Designing a minibinder against the protease Prp

The binder covered a mostly helical surface on the ribosomal processing cysteine protease Prp from an unclassified Spirochaetota bacterium. Leucine, valine and phenylalanine side chains lay there among serines, a threonine and a few charged residues. Nothing here was measured: all structures and effects on binding were computational predictions.

Target sequence: MIDIRLEIRRECLYVRAQGHSLFDKKGQDLVCCAVSTLVDSWFLSSDKLGGGKCEASRKDGFFEAEVSRTEKNDLLFRSLAVSLIPFSEQYPSHIKLCMEEKNGS

Starting binder, 89 residues: SNKEELKLHLAVMEARAKFMKKQFGDEFDAMMDVMKGMYIKAFMEFAKEAGLELSEEEAEKLFEKFKEAVKNGDEDITEKMLKLIEELN

Co-folded model of the target and the binder:
């Protein structure tokens, strides 16, 4: 199982992913591999195309990243969320998705 | 514009699928099949945001064309997909 957290914050966009199969080698659970690839591709595209600051931390079974709020980063993050929501609903034993929006109160 | 945002979403989807093809090689078809439902709903959602409507059947046909285009290494996938979506409306 991979536990994914998406947060929309006032100043940044945040992703945390963790699980034993996170970024595991080929031949593992294809659903977990697909999730890991979506997260990895999201950060790479944010870093190359988003036009803002990107920071990530990677450890065994753990990934955490923040990207600054830009129009492109907002679009890339929403694209990730639109992909992960139905994916997590189809594979709830593989993916736990938590989403939070902290845009002003 | 809404059409510009749809084009950008399609470009992101193309880039992600090409990344997956490179990572998984011969397993690409299996990986895309696992993700089929996700792609169908994403096509429908992004089209809806652009003021266009896709049935699940139409989105499934688009997915199969998209998967084959990525598998074959086609270049202008985003433009072809955008034209197909527009023709269905």
């Amino acid at each position: 199982m991979i536990d994914i957290r998406l947060e929309i914050r006032r100043e940044c966009l945040y992703v945390r992913a963790q699980g034993h199969s996170l970024f595991d080698k080929k031949g593992q659970d294809l659903v977990c591999c697909a999730v890991s690839t979506l997260v990895d591709s999201w950060f790479l595209s944010s870093d190359k195309l988003g036009g803002g600051k990107c920071e990530a931390s990677r450890k065994d079974g753990f990934f955490e990243a923040e990207v600054s709020r830009t129009e492109k980063n907002d679009l890339l993050f929403r694209s990730l969320a639109v992909s992960l929501i139905p994916f997590s609903e189809q594979y709830p034993s593989h993916i736990k998705l938590c989403m939070e929006e902290k845009n002003g109160s | 514009s809404n059409k510009e945002e749809l084009k950008l979403h399609l470009a992101v989807m193309e880039a992600r699928a090409k990344f997956m093809k490179k990572q998984f090689g011969d397993e690409f078809d299996a990986m895309m099949d696992v993700m089929k439902g996700m792609y169908i709903k994403a096509f429908m959602e992004f089209a809806k945001e652009a003021g266009l409507e896709l049935s699940e059947e139409e989105a499934e046909k688009l997915f199969e064309k998209f998967k084959e285009a990525v598998k074959n290494g086609d270049e202008d996938i985003t433009e072809k997909m955008l034209k197909l979506i527009e023709e269905l409306n």

The binder met this surface with its first two helices. Each mutant was compared with the parent sequence, meaning the best design up to that point.

The first mutation, F46Q, replaced a ring in the binder's helix 2 that rested on the target's Ser79 and Val82. Relative to the parent sequence, predicted binding was about unchanged, and Phe46 stayed. Glutamine only grazed Val82, and nearby hydrogen bonds were lost, but the binder's His9 and Phe19 picked up contacts that may have compensated.

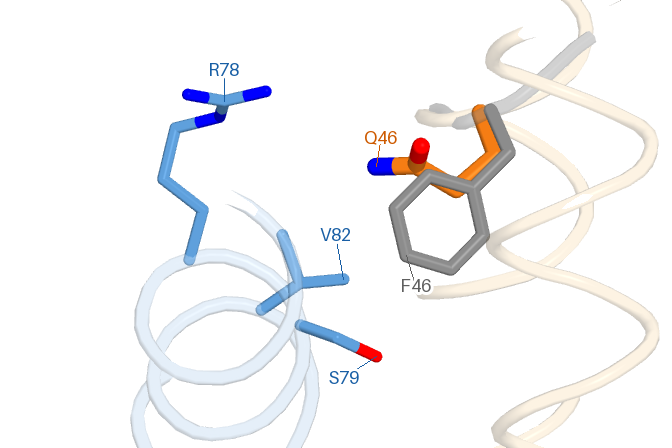
F46Q beside the target's Arg78, Ser79 and Val82, with the old side chain gray, the new one orange and target residues blue. Dashes in these pictures mark polar contacts in a single prediction; the description keeps to bonds found in a majority of the models.

V34S changed a helix 2 valine that touched the target's Leu30, Val31, Phe87 and Tyr91 and made a backbone hydrogen bond to Tyr91. The mutant showed a loss in predicted affinity and was dropped. It could not be placed reliably on the target; a small polar serine probably suited these hydrophobic neighbors poorly.

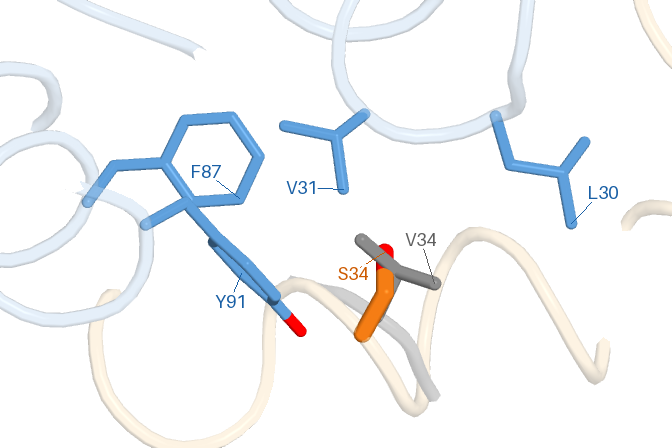
V34S with the target's Leu30, Val31, Phe87 and Tyr91.

A42M lengthened a helix 2 residue that just reached the target's Val82. The computed verdict was improvement, and this mutant became the parent sequence. Methionine lay against both Val82 and Ser83, apparently filling space that alanine had left empty with a flexible, nonpolar chain.

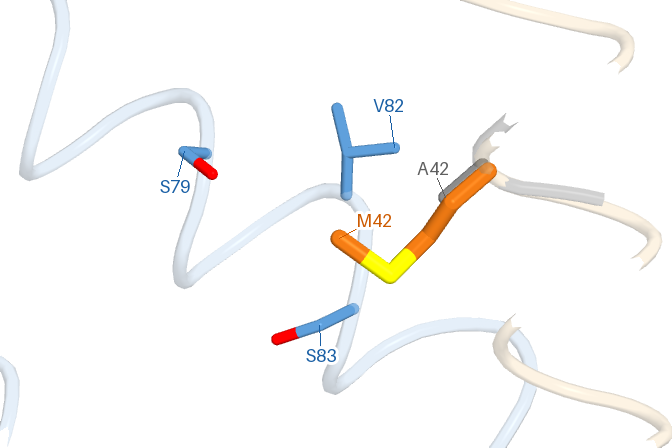
A42M with the target's Ser79, Val82 and Ser83.

M20Y put an aromatic ring in helix 1, where methionine had touched the target's Thr37. Prediction placed it below the parent sequence, so Met20 remained. Tyrosine kept Thr37 and added the target's Leu38, so the contacts did not explain the decline. Touching more residues was no guarantee of a better fit.

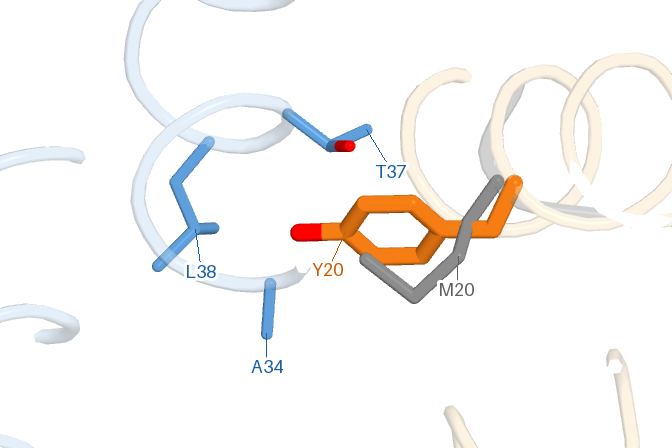
M20Y with the target's Ala34, Thr37 and Leu38.

A30F enlarged a helix 2 alanine that lightly brushed the target's Leu30. Expected affinity fell sharply, and the mutation was discarded. No dependable bound arrangement emerged. Unlike position 42, this site may have had little spare room, at least for a rigid ring.

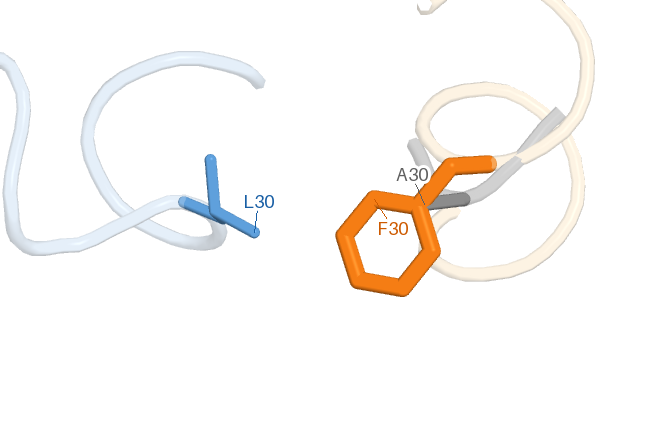
A30F with the target's Leu30.

V34M returned to the valine beside the target's Leu30, Val31, Phe87 and Tyr91. It made for a worse predicted binder, and valine was retained. The binding geometry was again uncertain. Since both serine and methionine fell short, the site seemed to need a compact shape as well as nonpolar character.

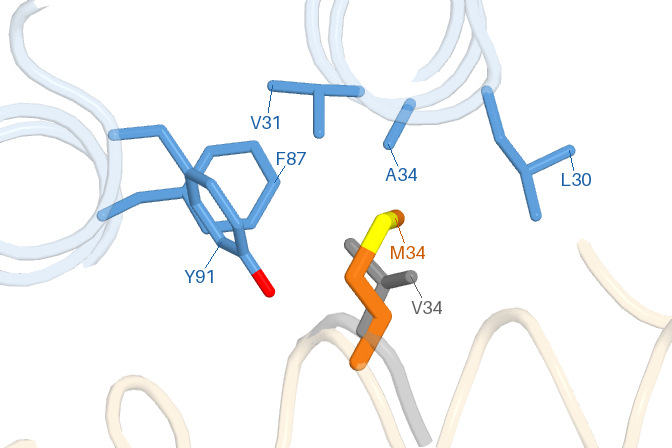
V34M with the target's Leu30, Val31, Ala34, Phe87 and Tyr91.

M42R exchanged the methionine lying on the target's Val82 and Ser83 for arginine. Modelled binding deteriorated greatly, so Met42 stayed. The complex could not be predicted with confidence. Length alone was evidently insufficient: arginine probably brought a charge where methionine had offered nonpolar packing.

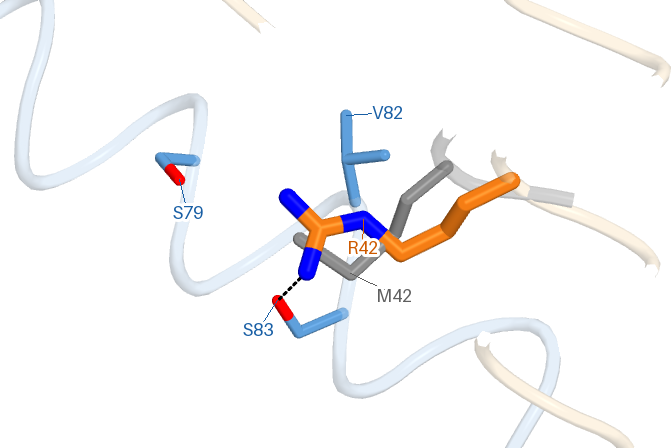
M42R with the target's Ser79, Val82 and Ser83.

L8E introduced an acid in helix 1, where leucine had leaned on the target's Leu75. The result was a large gain in predicted affinity, and the mutant became the parent sequence. Glutamate still touched Leu75 and formed no new salt bridge, leaving the gain unexplained by contacts. One possibility was that its carbon chain preserved the packing while its charge complemented the target's Lys72 and Arg78 on that side of the site.

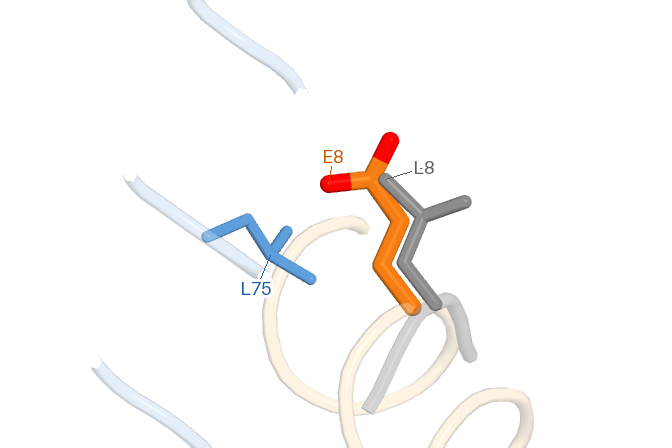
L8E with the target's Leu75.

M35L swapped a helix 2 methionine, which contacted the target's Ala34 and Phe87, for leucine. The computed verdict was impairment, and methionine was kept. Leucine touched the same residues, so the contacts gave no explanation, although a branched chain may have fitted them less comfortably.

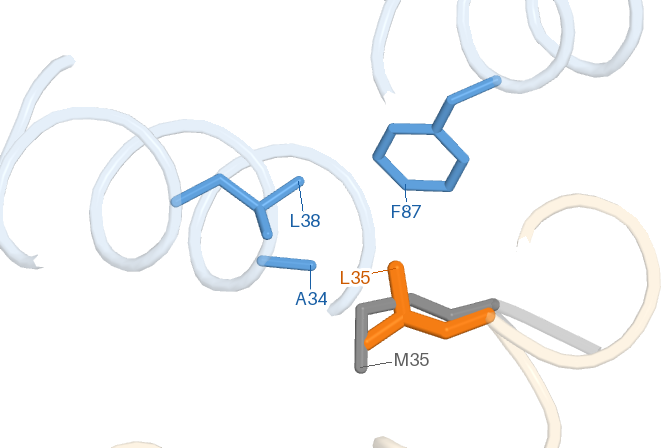
M35L with the target's Ala34, Leu38 and Phe87.

M38L made the same exchange one turn along, where methionine sat against the target's Ser83 and Phe87. Prediction ranked it far below the parent sequence, and it was set aside. The mutant had no reliable placement. Leucine is about as large as methionine, which suggested that reach or flexibility mattered here.

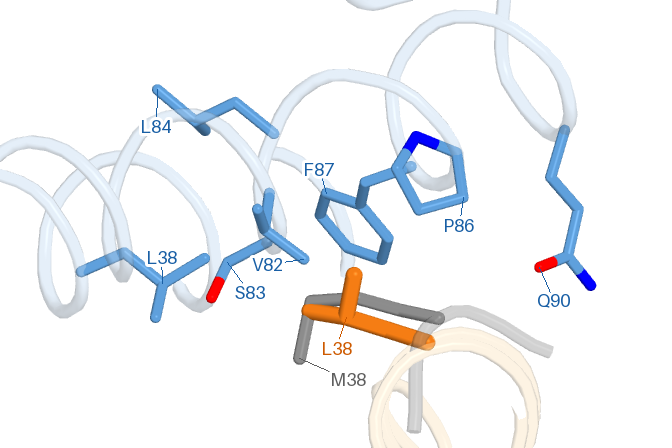
M38L with the target's Leu38, Val82, Ser83, Leu84, Pro86, Phe87 and Gln90.

H9N altered a helix 1 histidine that lay on the target's Leu75 and Ser79. Expected affinity held roughly steady, and His9 was left in place. Asparagine only skimmed Leu75, Arg78 and Ser79, so close packing by the histidine ring appeared to contribute little.

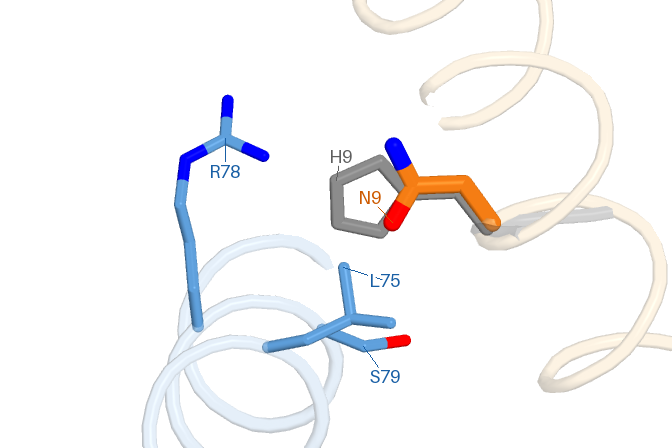
H9N with the target's Leu75, Arg78 and Ser79.

V12A trimmed the helix 1 valine that pressed on the target's Leu76. This made for a much worse predicted binder and was not carried forward. Alanine scarcely reached Leu76 and Ser79. The binder's Arg16 also lost its contact with Trp42, and its Glu45 lost a salt bridge to Arg78, suggesting that valine helped seat both helices.

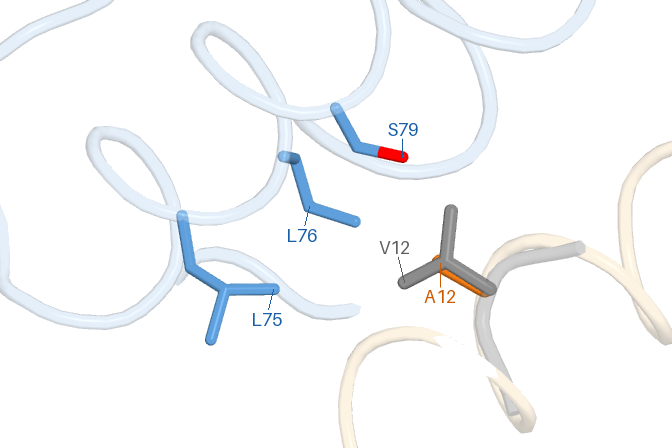
V12A with the target's Leu75, Leu76 and Ser79.

R16K replaced a helix 1 arginine that lay against the target's Trp42 and hydrogen bonded to the backbone of Leu76. Predicted binding deteriorated severely, so Arg16 stayed. No trustworthy complex was obtained. Lysine preserved the charge, so the likely requirement was arginine's flat guanidinium group, which reaches farther and offers more hydrogen bond donors.

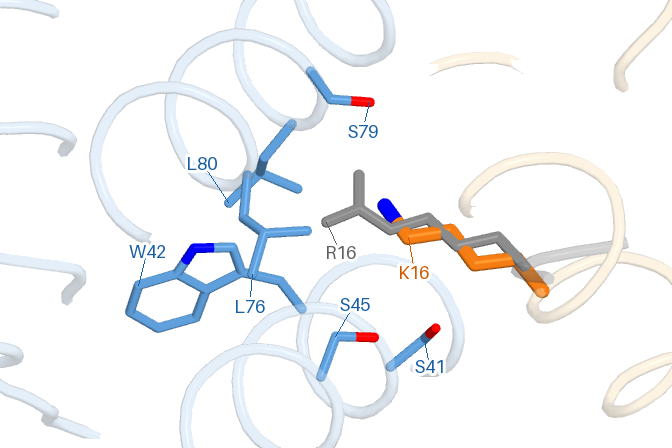
R16K with the target's Ser41, Trp42, Ser45, Leu76, Ser79 and Leu80.

E49Y substituted tyrosine for a helix 2 glutamate that formed a salt bridge with the target's Arg78. The mutant showed a loss in computed affinity and was dropped. Tyrosine made only faint contact with Val82. The binder's Glu5 paired with Arg78, but its Glu45 let go, and this rearrangement apparently did not repay the lost charge pairing.

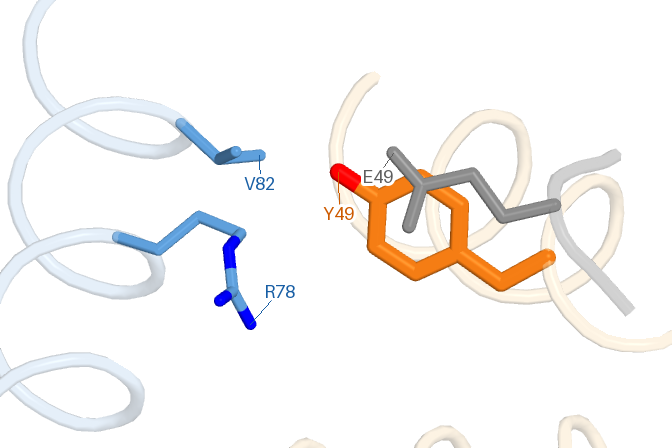
E49Y with the target's Arg78 and Val82.

M38V placed a shorter side chain where methionine met the target's Ser83 and Phe87. The predicted verdict was severe impairment, and Met38 remained. As with leucine, the bound position was uncertain. Both branched replacements had fared badly, supporting the inference that this site needed a long, unbranched chain.

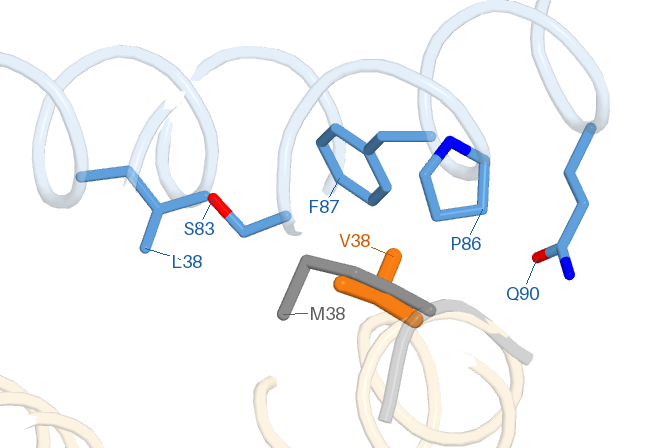
M38V with the target's Leu38, Ser83, Pro86, Phe87 and Gln90.

F24N replaced a helix 1 phenylalanine that touched the target's Lys25, Cys33 and Thr37. Prediction placed it above the parent sequence, and it was adopted. Asparagine only brushed Thr37. The binder's Phe19 gained contact with Asp40 and its Glu27 with Leu30, while its Val34 lost packing against Phe87 and Tyr91. Removing the ring may have let the binder settle differently, though these mixed changes gave no clear cause.

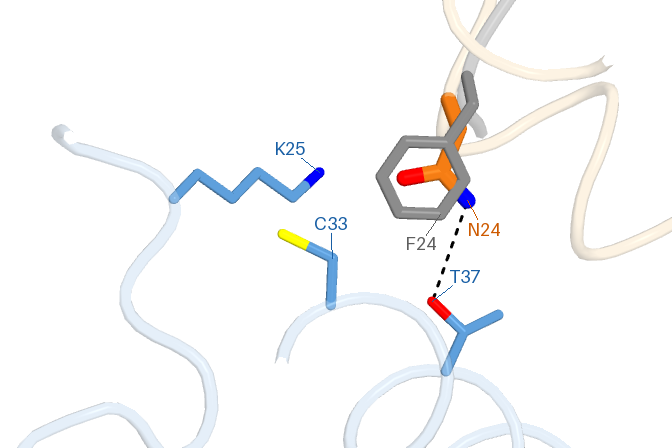
F24N with the target's Lys25, Cys33 and Thr37.

The best design overall carried A42M, L8E and F24N. It was predicted to bind far better than the starting binder, with a confidently modelled interface.

Final binder: SNKEELKEHLAVMEARAKFMKKQNGDEFDAMMDVMKGMYIKMFMEFAKEAGLELSEEEAEKLFEKFKEAVKNGDEDITEKMLKLIEELN

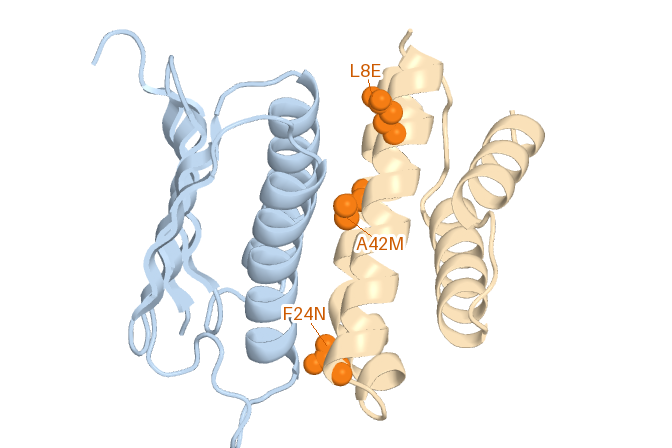
The final complex, with the target pale blue, the binder pale orange and side chains that differ from the start as orange spheres.

Taken together, the predictions favored an interface carried by closely fitted side chains on both binder helices. Helix 1 needed Val12 against the target's Leu76, Arg16 at Trp42 and the Leu76 backbone, and methionine rather than tyrosine at position 20. Helix 2 needed compact Val34 beside the target's Leu30 and flexible methionines at positions 35, 38 and 42, covering Ala34, Phe87, Ser83 and Val82. The binder's Phe19 also spanned a broad patch, but was never varied.

Elsewhere the predictions favored polar residues on the binder: glutamate at position 8, glutamate at 49 to pair with the target's Arg78, and asparagine at 24. Positions 9 and 46 tolerated polar amides. The changes to avoid were bulky rings at 20, 30 and 49, branched chains at 35 and 38, serine or methionine at 34, alanine at 12, lysine at 16 and arginine at 42.